The target is a nucleotidyltransferase from Actinomycetes.

Target sequence: MTFSPFSGADRLLTDSAGLFATLTGLGLPRGSYVICGSAALYVRGLRERIGDLDVLATGPAWRIAATLGAPRPAPSGYGLAIHHPAVPIEFVDRWTPGWCTDHLIESADVIDGLPFMRLACVLAWKEAARRPKDVPDIAAVHRLRRMWTGR

Starting binder: SIYKAAAYLKKLVDSGDKALIKKTLTENSGARELFGVLIEPVLEEEPKGSPIYKKHKKNYDMVKEILA

Modelled complex:
Amino acid sequence: MTFSPFSGADRLLTDSAGLFATLTGLGLPRGSYVICGSAALYVRGLRERIGDLDVLATGPAWRIAATLGAPRPAPSGYGLAIHHPAVPIEFVDRWTPGWCTDHLIESADVIDGLPFMRLACVLAWKEAARRPKDVPDIAAVHRLRRMWTGR
Amino acid sequence: SIYKAAAYLKKLVDSGDKALIKKTLTENSGARELFGVLIEPVLEEEPKGSPIYKKHKKNYDMVKEILA
């Protein structure tokens, strides 16, 4: 054991792009949003870098996001998206077909004062991806599970 | 990357180095959560009595005791 991939607990403070500081500054009401995607890996020390935030928002948080930009159809084709005008933060009102928005938000893990999608949900989401550009991520998740199980 | 983190964690837990396991899992909530999401499906899905189940159950119980 010569190298640990786990970083310390100060990941939100080392955000070089100011993404988490900008998000915190919006004052989004608790219980109305959850941070998804690669940020949920980053905050847990499971990814070394982050270049954007994906935020699933409903109710009061969505209304605040709507003051930042006009909602448009999400690139995924599912739900609406709002892009923050200054930093690469995207707000969506739906995450994945068949997944309940309120459940994802309610089940969030609070880490350093911010709500993040449960790791199990992040991994399940990556396994469900079928696009060619997601193939390396899907293969990595499958390899991860096989490596851990010993199969 | 999550693959590197999982590989490191598996090697760490398999080593049985209780002091290092305790330090790592106490100081890194991500590592603790990753251990849970990786080991729990094995305990739910593997036949009890299989070598895979017995190994992971042993490791799971050790970690629970360390963190208790």

All structures and binding outcomes here are computational predictions, and none comes from an experiment.

What happens with L12K, which replaces a leucine in the binder's first helix that has no steady contact with the target? The design ranks about the same. Lysine finds no lasting partner either, which probably explains the tie. The starting design remains the parent, the best so far and the basis for the next step.

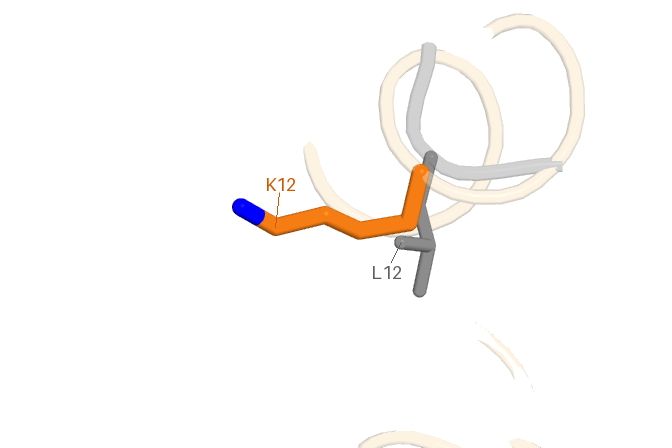
L12K, with the old side chain gray and the new orange; target residues, blue in these close-ups, are too distant to be drawn here. Only one of the repeated predictions is pictured each time, with dashes for its possible hydrogen bonds; the text counts only contacts that most of the models share.

What about I52Y, in the fourth helix, where isoleucine rests against the target's Arg151? The prediction comes out level, and the parent stays. Tyrosine lies against the same arginine, so the ring seems to offer little beyond what isoleucine supplies.

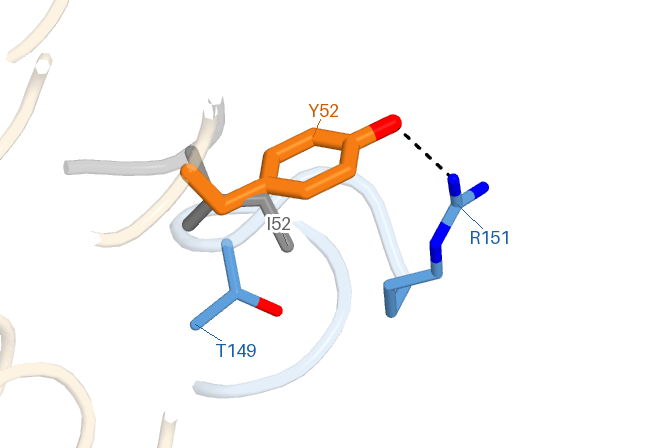
I52Y beside the target's Thr149 and Arg151.

Ala6, in the binder's first helix, touches the target's Leu144. How does A6R fare? It ranks worse, and the binder can no longer be placed with confidence. This stretch of the target is rich in arginine, so a long, positively charged side chain may be unwelcome.

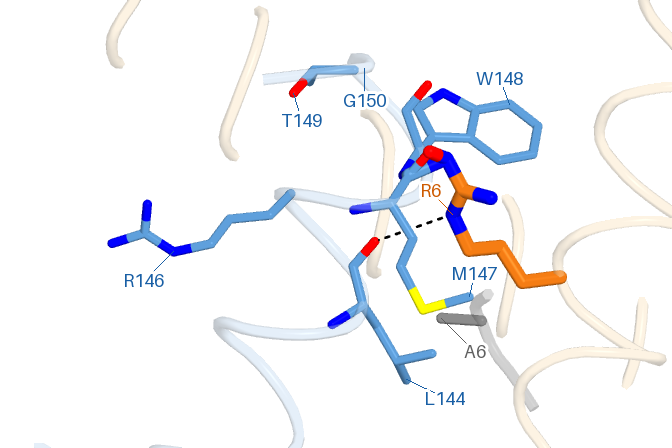
A6R with the target's Leu144, Arg146, Met147 and Trp148.

Gly30, in the binder's third helix, makes no consistent target contact. What does G30Y do? It comes out ahead in the prediction and becomes the parent. Tyrosine packs against the target's Phe6 and Arg44 and hydrogen-bonds to the Arg44 backbone, while the binder's Ile2 gains a backbone hydrogen bond to that same arginine. The ring probably fills space that glycine leaves empty, and replacing a flexible glycine may also steady the helix.

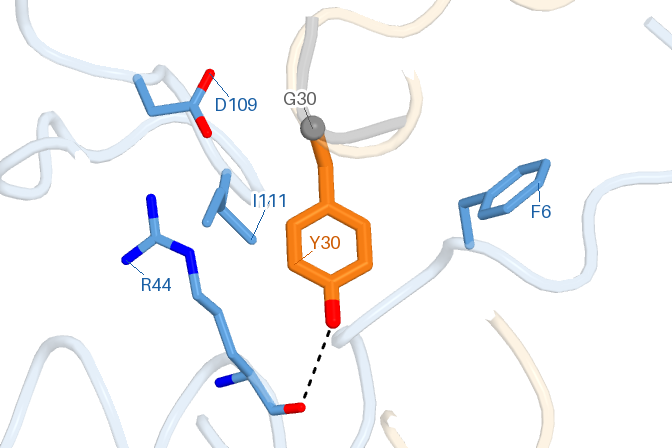
G30Y among the target's Phe6, Arg44, Asp109 and Ile111.

In the first helix, the binder's Tyr3 lies against the target's Arg143, Leu144 and Met147 and hydrogen-bonds to the backbone of Ala140. What follows from Y3A? The variant is inferior by the score and has no reliable predicted pose. A methyl group can neither cover that surface nor donate that hydrogen bond, which suggests that the tyrosine anchors this end of the helix.

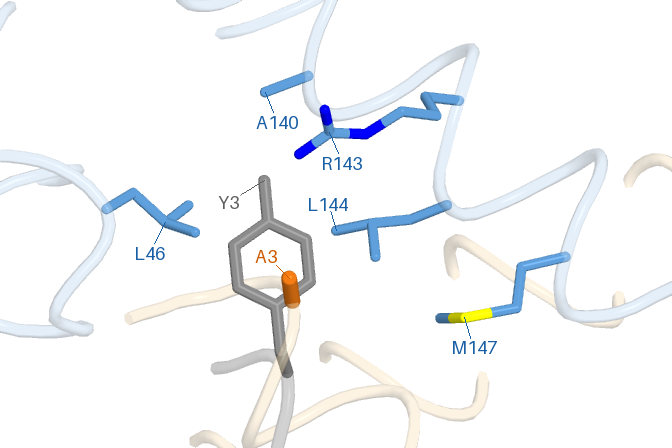
Y3A with the target's Ala140, Arg143, Leu144 and Met147.

The parent's Ala6 now only grazes the target's Leu144, Met147 and Trp148. Where does A6K land? Behind the parent, with the binder's placement uncertain. Lysine shares arginine's length and positive charge, so the same mismatch is a plausible cause.

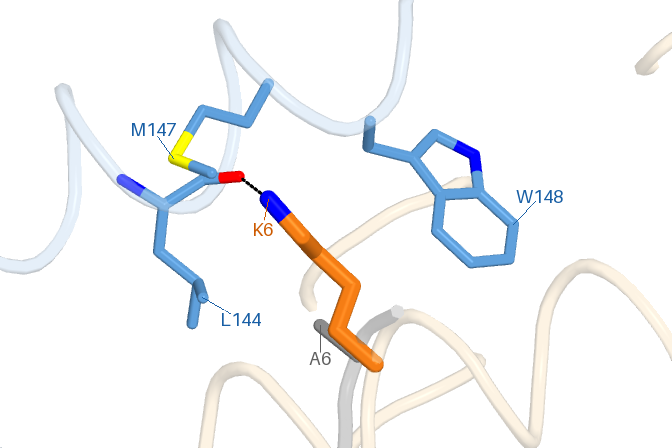
A6K facing the target's Leu144, Met147 and Trp148.

Leu38, in the binder's third helix, sits against the target's Leu144, Arg145 and Trp148. What is the effect of L38F? It ranks worse, and no dependable arrangement of the complex emerges. Phenylalanine is hydrophobic too, but its broad, rigid ring may not fit a space suited to a branched leucine.

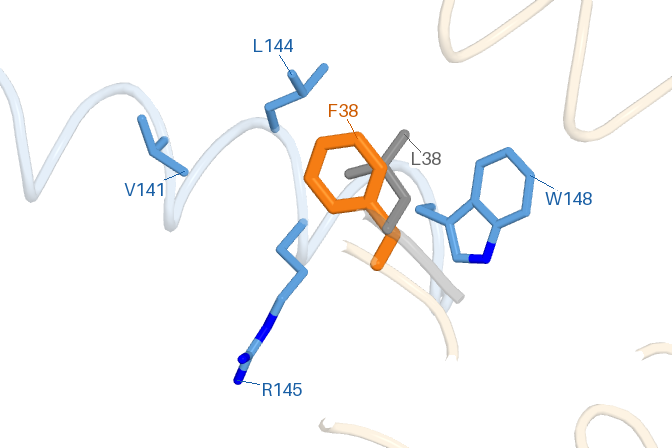
L38F among the target's Val141, Leu144, Arg145 and Trp148.

In the first helix, the binder's Lys10 leans on the target's Trp148 and hydrogen-bonds to its backbone. Does K10R change anything? The ranking hardly moves, and lysine stays. Arginine makes both of the same contacts, so either long, basic side chain appears able to do this job.

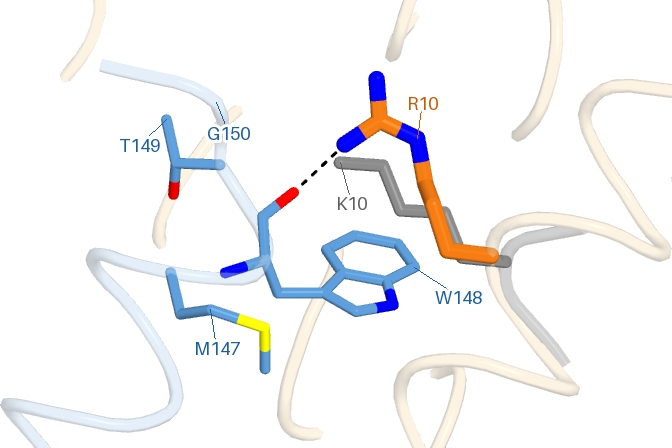
K10R beside the target's Met147, Trp148, Thr149 and Gly150.

What if L38A shortens the binder leucine that meets the target's Leu144, Arg145 and Trp148? This step comes out behind in the prediction, without a trustworthy pose. Alanine probably leaves a hole. With both a larger and a smaller residue ranking lower, the site seems to select for leucine's size and shape.

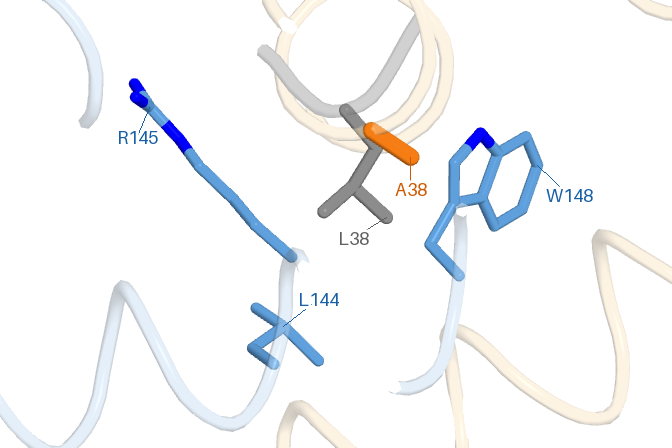
L38A with the target's Leu144, Arg145 and Trp148.

The binder's Glu33, in the third helix, touches the target's Arg118 and Leu119, forms a salt bridge with that arginine, and hydrogen-bonds to the backbone of Leu119 and Ala120. What comes of E33D, one methylene shorter? It ranks far better and is carried forward. Aspartate keeps those contacts and adds a salt bridge to the target's Arg44, although it also sits against the like-charged Asp109. The shorter side chain likely holds its carboxylate where both arginines and the backbone can reach it, outweighing that repulsion.

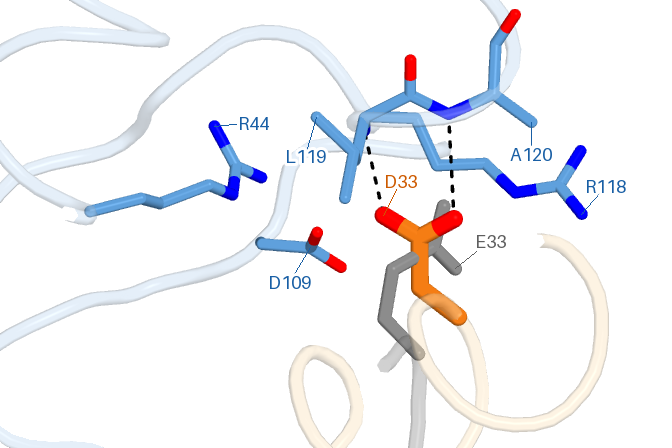
E33D among the target's Arg44, Asp109, Arg118, Leu119 and Ala120.

In this parent, Ala6 touches the target's Leu144, and its backbone hydrogen-bonds to Trp148. How does A6E compare? It is superior by the score and becomes the parent. Glutamate lies along the target's Leu144, Met147 and Trp148 and hydrogen-bonds to the tryptophan's backbone. Arginine and lysine also have reach, so negative charge near an arginine-rich helix may be the difference, though they were tried in earlier parents and no salt bridge appears here.

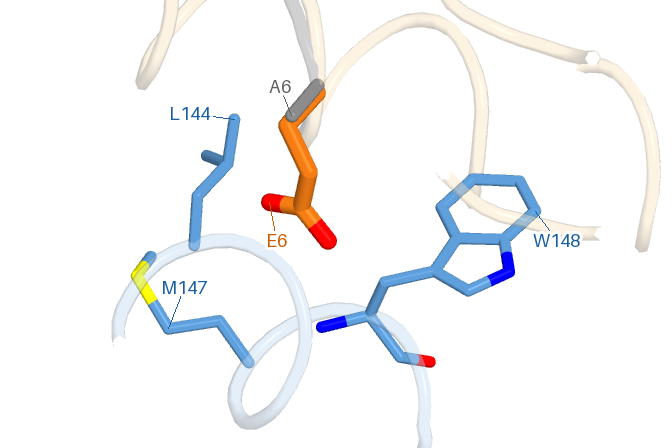
A6E beside the target's Leu144, Met147 and Trp148.

Ile39, in the binder's third helix, also rests on the target's Trp148. What does I39M bring? The design ranks better, and the replacement is kept. Methionine touches the same tryptophan, while the binder's neighboring Glu40 gains a salt bridge with the target's Arg145. An unbranched, flexible side chain may let the helix settle more comfortably, but the contacts at position 39 alone do not explain the gain.

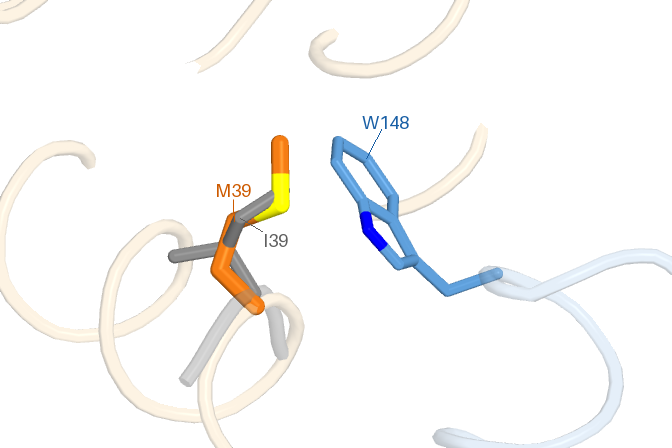
I39M next to the target's Trp148.

The binder's Glu6 spans the target's Leu144, Met147 and Trp148. What happens when E6D shortens this acid? It comes out far behind in the prediction. Aspartate still touches Leu144 and hydrogen-bonds to Trp148, but loses the packing against Met147 and Trp148 and the bond to the tryptophan's backbone. The salt bridge from the binder's Glu40 goes too. Negative charge alone seems insufficient without glutamate's reach.

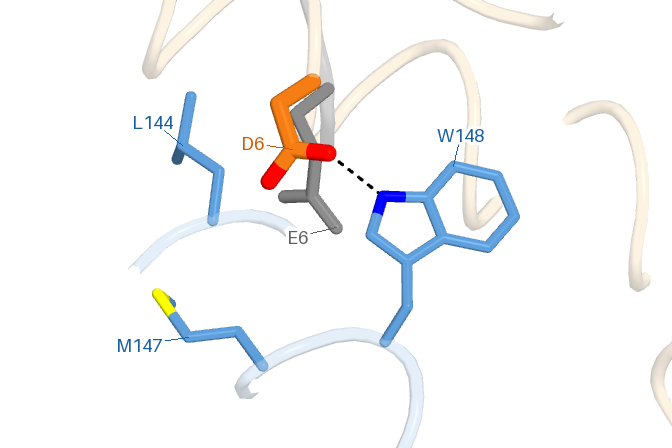
E6D with the target's Leu144, Met147 and Trp148.

Leu9, in the binder's first helix, contacts two target aromatics, Phe6 and Trp148. How is L9Y received? It ranks far worse. Tyrosine merely brushes the target's Pro5 and Trp148, and the binder's Tyr8 and Asn28 lose contact with Phe6. The larger, polar-tipped ring probably fits poorly and shifts its neighbors, and new contacts elsewhere do not compensate.

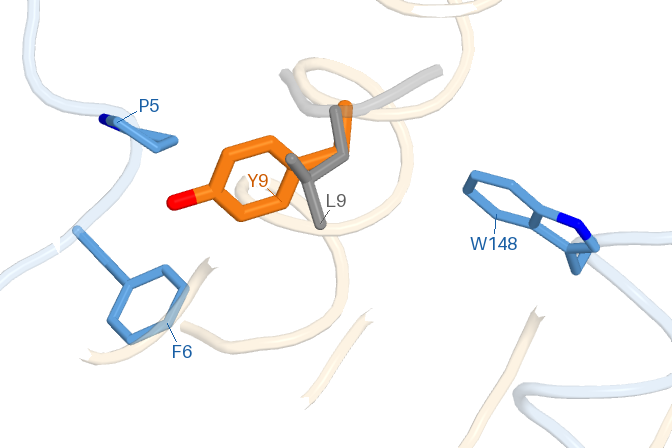
L9Y near the target's Pro5, Phe6 and Trp148.

The binder's Asp33 pairs with the target's Arg44 and Arg118 and bonds to the backbone of Leu119 and Ala120. With Glu6 and Met39 now in the parent, what does D33E do? It is far inferior by the score. Glutamate makes none of those interactions and only skims the target's Asp109. Since it did engage this site in an earlier parent, the longer acid appears able to fit, but less dependably than aspartate.

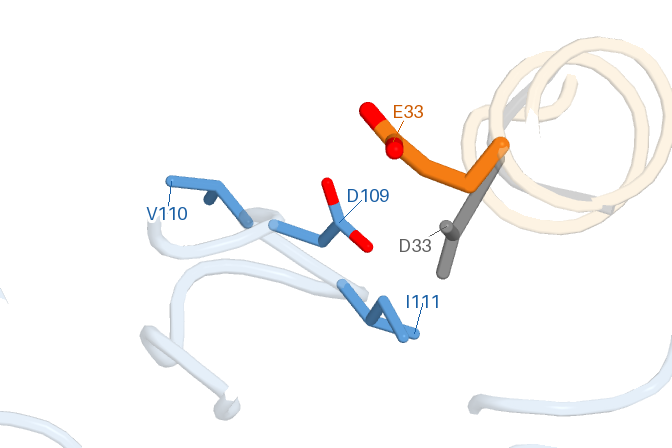
D33E with the target's Asp109, Val110 and Ile111.

Leu34, in the binder's third helix, makes only glancing contact with the target's Leu119 and Leu144. What should we expect from L34K? The variant ranks far worse, and its position on the target is unresolved. Lysine may be bringing a charge into hydrophobic surroundings, or disturbing the binder's own fold. Light contact does not mean that a position is free to vary.

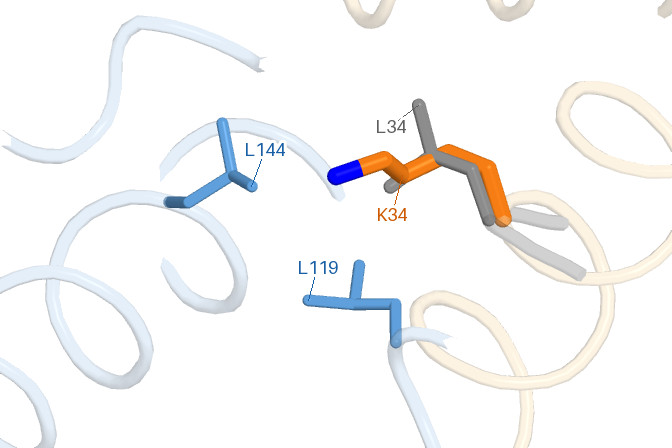
L34K near the target's Leu119 and Leu144.

Farther along that helix, the binder's Pro41 touches the target's Arg145. How does P41N turn out? It falls behind the parent in the prediction. Asparagine still meets Arg145, but the binder's Val37 loses its backbone hydrogen bond to that arginine and its contact with the target's Leu123. Proline may set a local backbone shape that favors both.

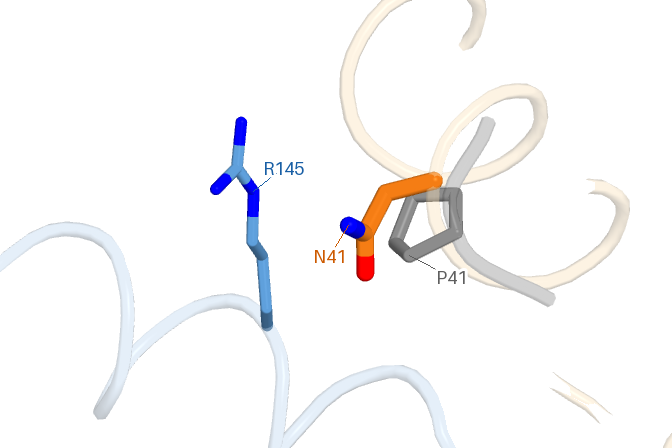
P41N beside the target's Arg145.

His56, in the binder's fourth helix, rests on the target's Trp148 and hydrogen-bonds to the backbone of Trp148 and Thr149. What difference does H56Y make? The two designs rank about equally, so histidine stays. Tyrosine keeps the Trp148 interactions and trades the Thr149 hydrogen bond for packing, apparently an even exchange.

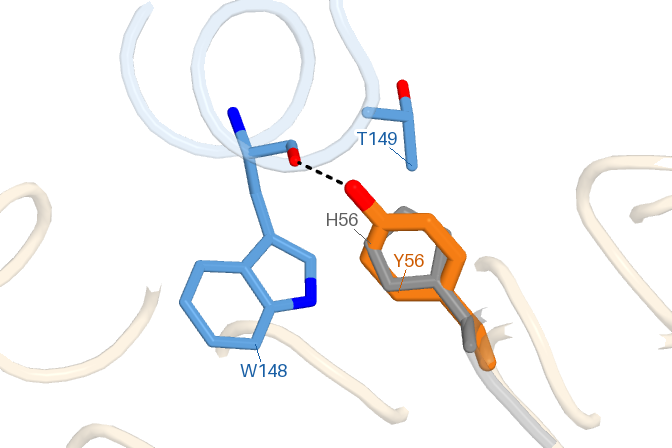
H56Y with the target's Trp148 and Thr149.

The best design overall carries G30Y+E33D+A6E+I39M. It ranks far better than the start, and its interface is predicted with confidence.

Final binder: SIYKAEAYLKKLVDSGDKALIKKTLTENSYARDLFGVLMEPVLEEEPKGSPIYKKHKKNYDMVKEILA

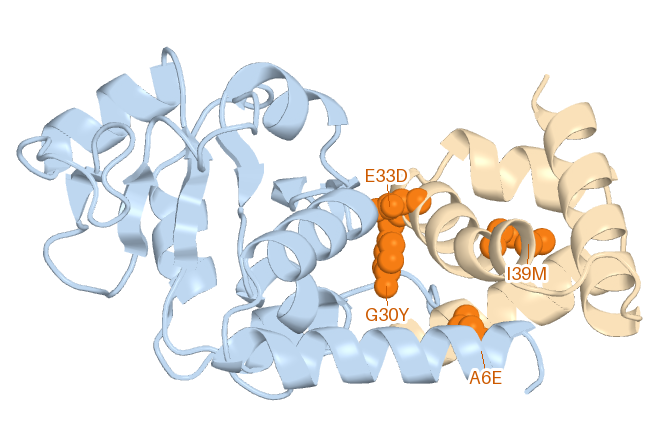
The final complex, with the target pale blue, the binder pale orange and the side chains that differ from the start as orange spheres.

So what does this target want from a binder? The predictions favor close packing around the target's Leu144, Met147 and Trp148, supplied by tyrosine at binder position 3, glutamate at 6, leucines at 9 and 38, and methionine at 39. They also favor tyrosine at 30, against the target's Phe6 and Arg44, and a short acid at 33, where aspartate joins the target's Arg44, Arg118 and nearby backbone. The binder's Leu34 and Pro41 are worth keeping, perhaps for the shape they maintain, while positions 10, 12, 52 and 56 tolerate the replacements tried without benefit.

The predictions disfavor positive charge at 6 or 34, aromatic rings in place of the leucines at 9 and 38, and trimming 3 or 38 to alanine. They also distinguish sharply between the two acids: position 6 favors the longer glutamate, and position 33 the shorter aspartate.